# Designing a minibinder for a thioesterase domain-containing protein

A helical leucine offers a hydrophobic foothold on the target, a thioesterase domain-containing protein, amid asparagines, threonines and lysines that can make polar contacts. A 68-residue helical minibinder was modelled against this site. All structures and outcomes here are computed predictions, untested by experiment.

Target sequence: MIFPANLTLDTLNNLGKGSMTDFLDIKFTKIGEDYLEATMPVDSRTKQPLGLLHGGANIVLAETLGSVAATCLVDHQKQYCVGLEINANHLKSVKAGYVTGITKPIHIGKKTQVWEIKIYTDQKELSCISRITMAVIDKK

Starting binder: RPLTYEEALAKLRAYAEPRKGRGDPYELRLFLVFSLGGAAIKYGEELYAAVSDLLSDDERAEFRRFIQ

Co-folded model of the target and the binder:
Amino acid sequence: MIFPANLTLDTLNNLGKGSMTDFLDIKFTKIGEDYLEATMPVDSRTKQPLGLLHGGANIVLAETLGSVAATCLVDHQKQYCVGLEINANHLKSVKAGYVTGITKPIHIGKKTQVWEIKIYTDQKELSCISRITMAVIDKK
Amino acid sequence: RPLTYEEALAKLRAYAEPRKGRGDPYELRLFLVFSLGGAAIKYGEELYAAVSDLLSDDERAEFRRFIQ
């Protein structure tokens, strides 16, 4: 288990209250040994004008997963994480239901972390592949 | 292994004392999530009662919102 033992889904989901995460109804659903899982609805909040899940919404889900996972691995009293770069390839359109994102570490360094995010349809098909680089910054 | 009330309170006091009355509500939210975790919810009312006089107005509002 790479995440803090006292971490819970209730507290993770409380972290985003009042923010974009909350507005888009992104919910963490699993804390695994080396991964986090979250869902996002496909509805009027996350769709692009032609009625498909917006690629930018997938990126919000990916950023959320990677940023929270990275923050779990630092002492938040001494350090914080900021996103440096995110990329994504959108592989399959989604019209309804939910998508499920899973983030796993690629690199956990002292100054940088790299996380992979895979986003799946309700039919378990890969809809988006993303990678985020997080900078680890010392607090003054 | 989940924190006991006594462990959670000790951590919360150590966090709040140097910030007494001047703490940031977002930093408190991070502390509750990542440092206390489930104990923040389980013992929330007792923890709040024990430290509320150390918190800023904005921190008190955030703590109450967090444990609802």
């Amino acid at each position: 288990m790479i995440f803090p033992a006292n971490l819970t889904l209730d507290t993770l989901n409380n972290l985003g209250k009042g923010s974009m995460t909350d507005f888009l109804d992104i919910k963490f659903t699993k804390i695994g040994e080396d991964y986090l899982e979250a869902t996002m609805p496909v509805d009027s909040r996350t769709k692009q004008p032609l009625g498909l899940l917006h690629g930018g919404a997938n990126i919000v889900l990916a950023e959320t997963l990677g940023s929270v996972a990275a923050t779990c691995l630092v002492d938040h009293q001494k350090q914080y994480c900021v996103g440096l770069e995110i990329n994504a390839n959108h592989l399959k359109s989604v019209k309804a239901g939910y998508v499920t994102g899973i983030t796993k570490p690629i690199h956990i360094g002292k100054k940088t972390q790299v996380w992979e995010i895979k986003i799946y349809t309700d039919q378990k098909e890969l809809s988006c592949i993303s990678r985020i680089t997080m900078a680890v910054i010392d607090k003054k | 292994r989940p924190l006991t009330y006594e462990e959670a309170l000790a951590k919360l006091r150590a966090y709040a004392e140097p910030r007494k009355g001047r703490g940031d509500p977002y930093e408190l939210r991070l502390f509750l999530v990542f440092s206390l975790g489930g104990a923040a919810i389980k013992y929330g009312e007792e923890l709040y009662a024990a430290v509320s006089d150390l918190l800023s107005d904005d921190e008190r509002a955030e703590f109450r919102r967090f444990i609802q």

Each trial made substitutions in the reference, the best binder so far, which was initially the starting design.

## 1. G38S

Binder G38, in helix 3, shared a backbone-to-backbone hydrogen bond with target N6. Serine was predicted to diminish binding. It only grazed target N6, T8 and T11, and the bond disappeared, as did the packing of binder V33 against target L12 and binder F66 against target T11. A side chain here probably hindered close approach.

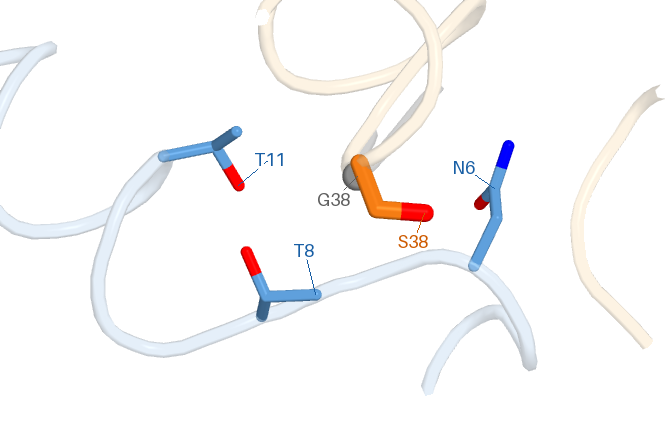
G38S near target N6, T8 and T11, with the old residue gray, the new one orange and target residues blue. The close-ups each come from a single predicted structure, whose polar contacts are dashed; the description keeps to bonds found in a majority of the models.

## 2. L30M, F34H and F66Y

In binder helix 2, L30 brushed target L15 and H76, while F34 nestled against target L7, L15, T71 and C72. Binder F66, in helix 4, rested on target T11 and N14. The variant scored far below the reference and could not be placed reliably. Polar histidine may have suited the hydrophobic patch poorly, but no substitution was isolated.

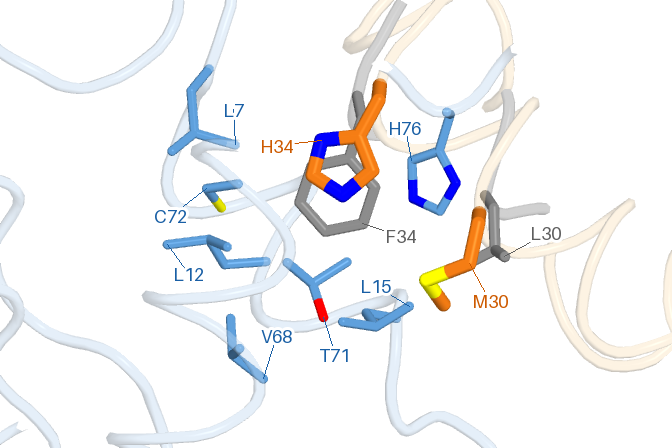
F34H and L30M with target L7, L15, T71, C72 and H76.

## 3. E27H

Binder E27, in helix 2, formed a salt bridge with target K139. Histidine made the design less likely to bind, by the model. Its placement became uncertain, perhaps because a mostly neutral ring complemented the lysine less well than glutamate.

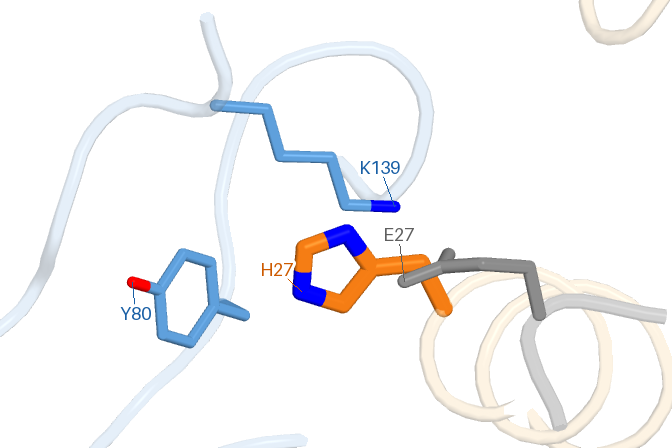
E27H with target Y80 and K139.

## 4. L30A

Binder L30 lay just within reach of target L15 and H76. Alanine was predicted to be harmless, but brought no gain and was not kept. It retained those faint contacts, suggesting that leucine's bulk contributed little. Elsewhere, binder F34 reached target V68 and the backbone of binder L36 bonded to target N6, while binder R19 neared the like-charged target K139.

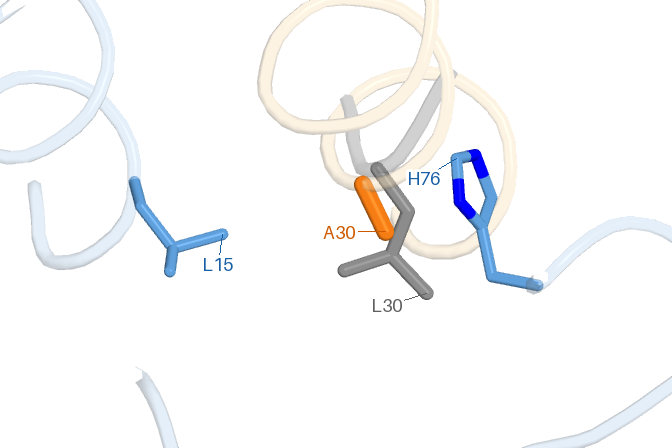
L30A with target L15 and H76.

## 5. E27F

Phenylalanine replaced binder E27, the charged partner of target K139. Predicted binding diminished sharply. No dependable pose emerged; a hydrophobic ring was plausibly a poor match for this polar spot.

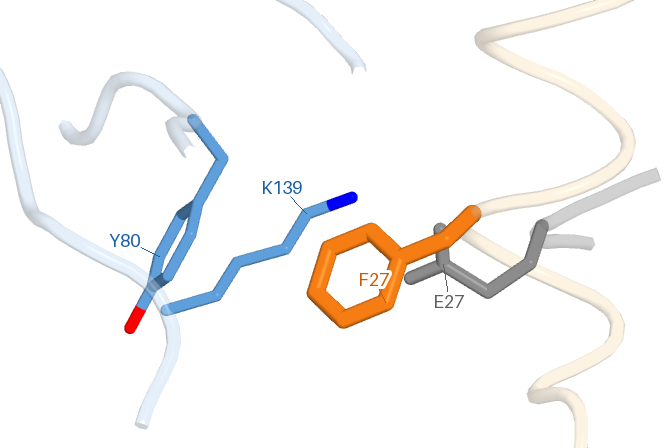
E27F with target Y80 and K139.

## 6. F34Y, S35T and L36I

Along binder helix 2, F34 covered target L7, L15, T71 and C72, S35 hydrogen-bonded to target N6 and H76, and L36 skimmed target N6. Together the substitutions were predicted to boost binding, and the variant became the reference.

Binder Y34 kept its packing except against target L7. Binder T35 lost the bond to target H76, but both its backbone and that of I36 bonded to target N6. Binder I41, in helix 3, newly leaned on target D10 and T11. The binder may have settled more favorably, though no single substitution could be credited.

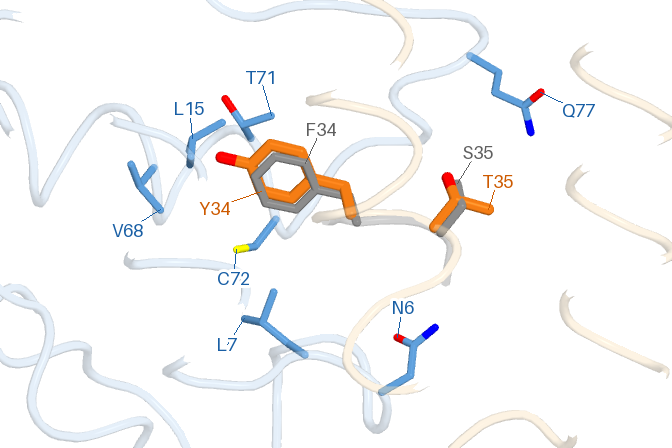
F34Y and S35T with target N6, L7, L15, T71 and C72.

## 7. Y34F, T35G and G38D

Binder Y34 sat against target L15, T71 and C72, while the backbones of binder T35 and G38 held target N6. This combination scored far below the reference. Binder F34 added contacts with target L7 and H76, and D38 kept its backbone bond while meeting target T8, but G35 lost its bond to target N6. Glycine may have loosened the helix, although the three effects could not be separated.

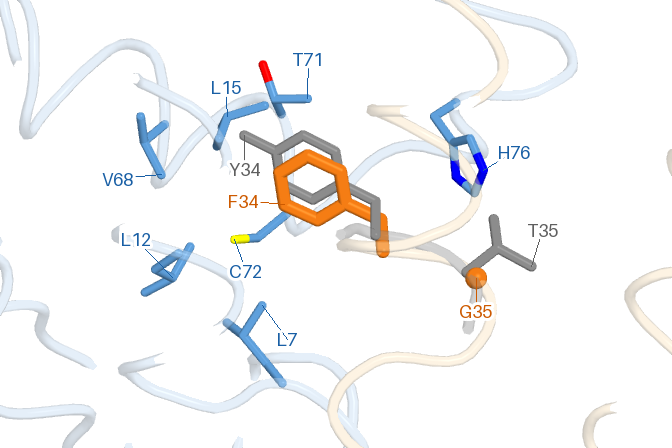
Y34F and T35G with target L7, L15, T71, C72 and H76.

## 8. F31P, G37T and F66W

Binder F31, in helix 2, lay against target Q77, loop residue G37 grazed target N6 and T11, and F66 engaged target T11 and N14. The substitutions were predicted to be very harmful. The model found no convincing arrangement. Proline could have distorted the helix, or either larger side chain could have crowded the interface.

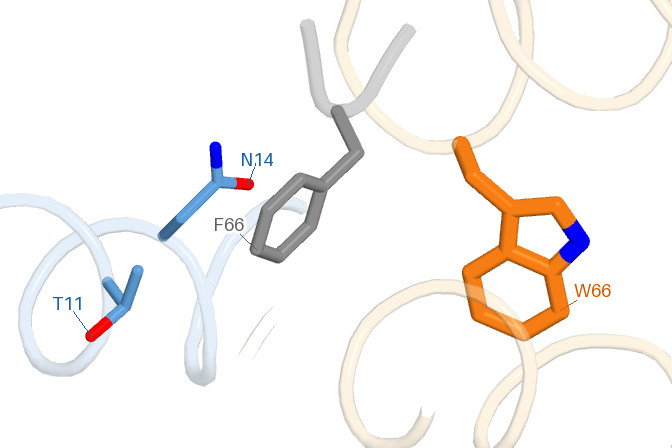
F66W laid onto the earlier design's pose, with target T11 and N14.

## 9. L30A

In the current reference, binder L30 pressed against target H76. Alanine scored about level with it and was not adopted. Only light contacts with target L15 and H76 remained. The salt bridge from binder E27 to target K139 also vanished, suggesting that the bridge itself was dispensable.

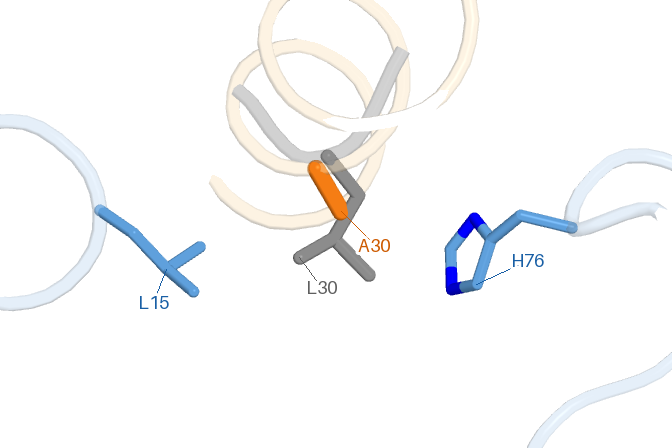
L30A beside target L15 and H76.

## 10. V33A

Binder V33, in helix 2, fitted among target T11, L12 and L15. By the model, alanine made binding much less likely. It reached only target L15, and binder I41 lost its hold on target D10 and T11. Removing two methyl groups probably left this hydrophobic niche underfilled.

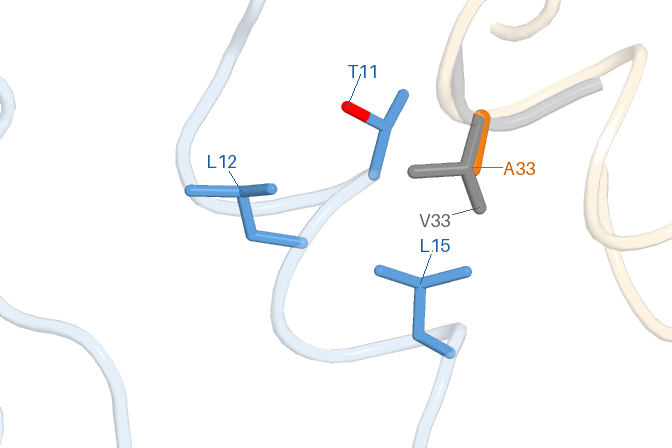
V33A with target T11, L12 and L15.

## 11. E27W, G38Y and I41Y

Binder E27 paired with target K139, G38 bonded to target N6, and I41 rested on target D10 and T11. Aromatic replacements at all three were predicted to diminish binding greatly. The binding geometry was unresolved, so crowding by the large rings was only a plausible explanation.

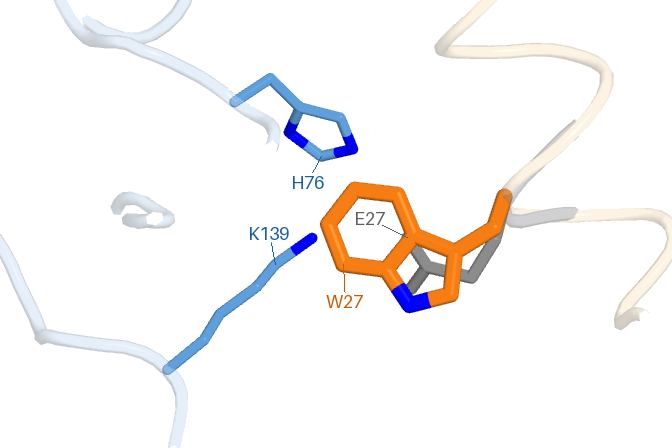
E27W laid onto the earlier design's pose, with target H76 and K139.

## 12. V33L

Leucine replaced binder V33, which contacted target T11, L12 and L15. The design fell far below the reference in the predictions and had no trustworthy pose. Taken with alanine, this suggested a niche sized for valine, tolerating neither a shorter side chain nor a longer, differently branched one.

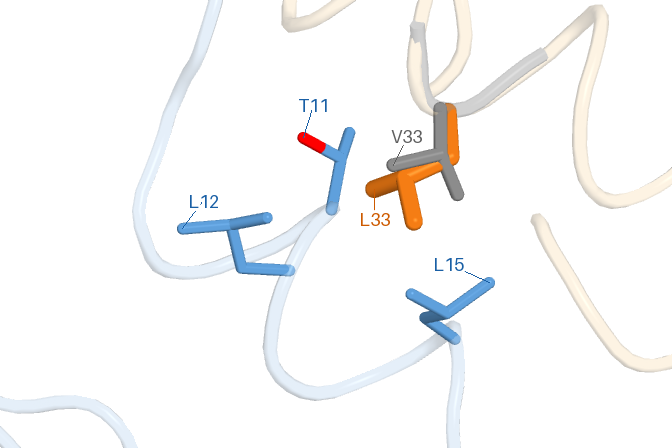
V33L laid onto the earlier design's pose, with target T11, L12 and L15.

## 13. E27F

Binder E27, still paired with target K139, was changed to phenylalanine in the newer reference. The substitution was again predicted to be very harmful, leaving the binder's position uncertain. Since trial 9 lost the bridge without penalty, introducing a ring or removing the charge may have mattered more than that particular contact.

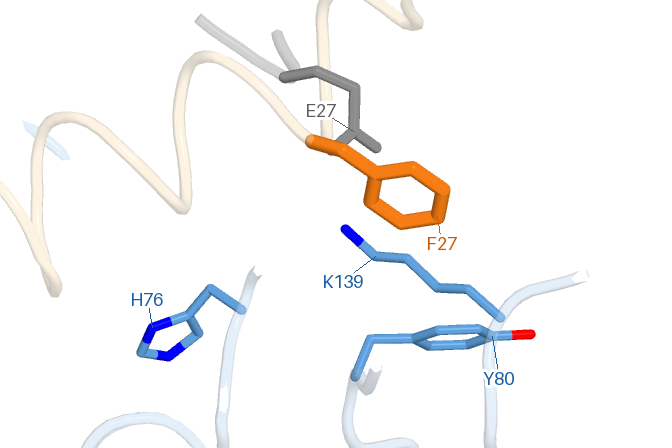
E27F with target H76, Y80 and K139.

## 14. R1K

Binder R1, in the N-terminal loop, made glancing contact with target A5 and N6. Lysine left predicted binding essentially unchanged and was not retained. It brushed the same residues, as seemed reasonable for an exchange of positive side chains at the periphery.

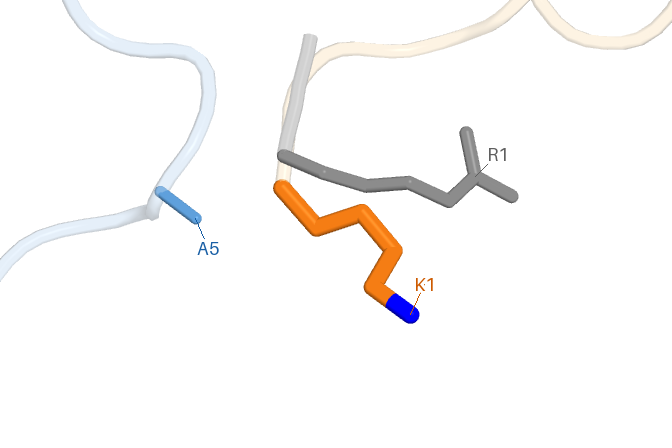
R1K with target A5.

## 15. P2Q

In the same loop, binder P2 lightly touched target N6. Glutamine scored above the reference and was carried forward. It only skimmed target N6 and T8, so the contacts did not explain the gain.

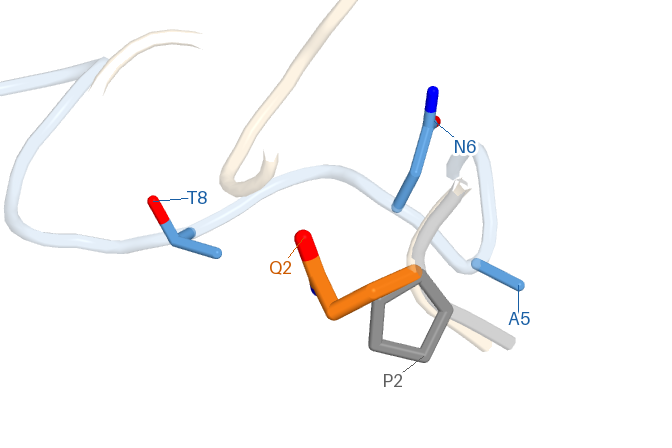
P2Q with target A5, N6 and T8.

## 16. R65Y

Binder R65, in helix 4, hydrogen-bonded to target N14 and lay along target K17. Tyrosine was predicted to be helpful and joined the reference. It gave up the bond to target N14 but stayed against K17 and added a backbone hydrogen bond to it. That lysine also gained packing from binder R29 and a backbone bond from binder F66. A neutral ring probably suited its hydrocarbon stem while removing charge repulsion.

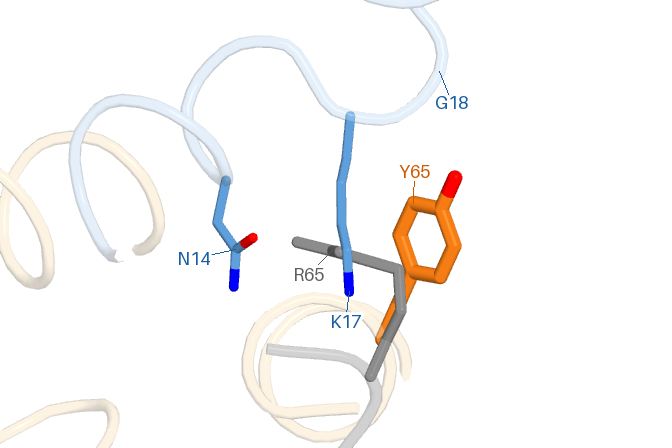
R65Y with target N14, K17 and G18.

## 17. R29E, L30Y and G37K

Binder R29, in helix 2, lay across target L15 and K17 and hydrogen-bonded to their backbones. Binder L30 grazed target L15 and H76, and binder G37 grazed target N6 and T11. The variant was much less likely to bind, by the model, and lacked a reliable pose. Glutamate cannot donate arginine's hydrogen bonds, a likely cost, though the other substitutions may have contributed.

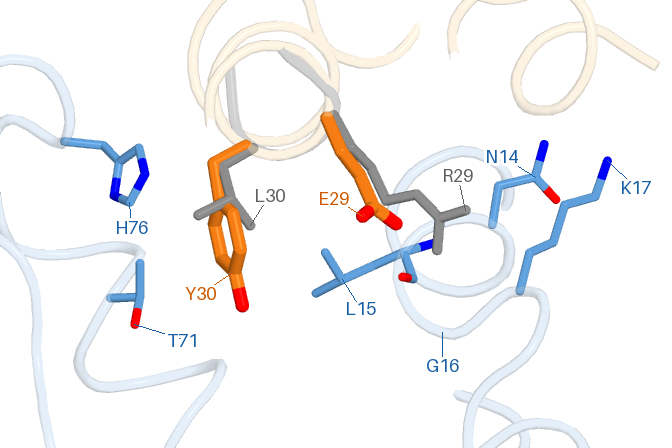
R29E and L30Y laid onto the earlier design's pose, with target L15, K17 and H76.

## 18. Q2I, L30F and I41V

Binder Q2 brushed target N6 and T8, L30 skimmed target L15 and H76, and I41 sat against target D10 and T11. Predicted binding dropped steeply with these substitutions. Yet binder I2 now pressed on target T8, F30 covered target L15 and H76, and V41 kept isoleucine's partners. The contacts offered no clear explanation.

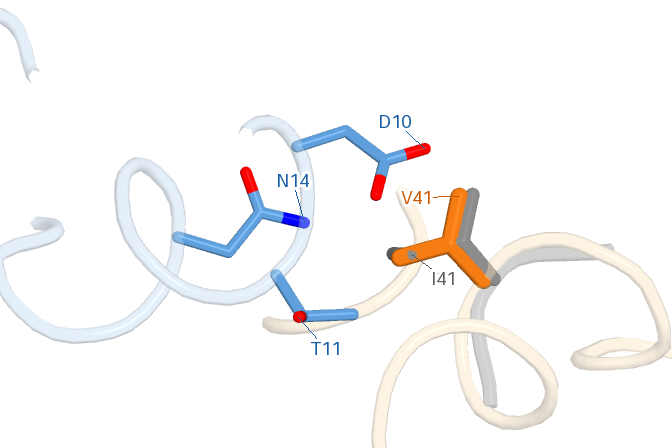
I41V with target D10, T11 and N14.

## What the target wants from a binder

The best design came from trial 16. It carried P2Q, F34Y, S35T, L36I and R65Y, scored far above the start and had a confidently predicted interface.

Final binder: RQLTYEEALAKLRAYAEPRKGRGDPYELRLFLVYTIGGAAIKYGEELYAAVSDLLSDDERAEFRYFIQ

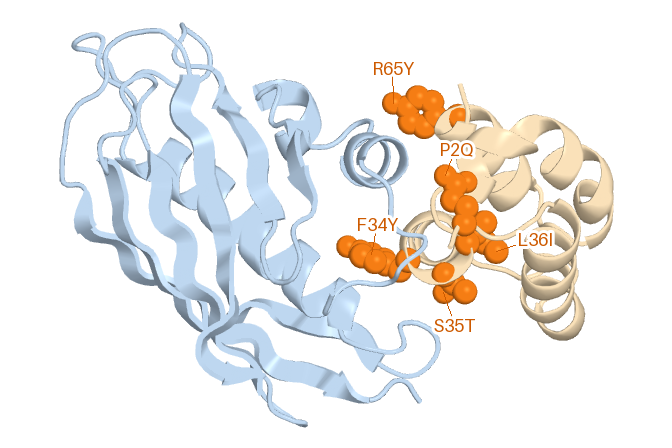
The final complex, with the target pale blue, the binder pale orange and side chains that differ from the start as orange spheres.

The predictions favored a close fit around target L15: valine at binder position 33, an aromatic ring at 34, and arginine at 29 reaching the target backbone. Binder Y34 was favored together with T35 and I36, whose backbones joined that of G38 in holding target N6. Binder I41 and F66 supplied hydrophobic cover for target T11, and tyrosine was preferred to arginine at binder position 65, beside target K17. The model also favored glutamate at binder position 27, near target K139, and glutamine at binder position 2 for unclear reasons.

On the binder, the predictions argued against rings at 27, a smaller or larger side chain at 33, and replacing glycine at 38. Lysine at 1 and alanine at 30 were tolerated, and extra contacts alone did not ensure better predicted binding.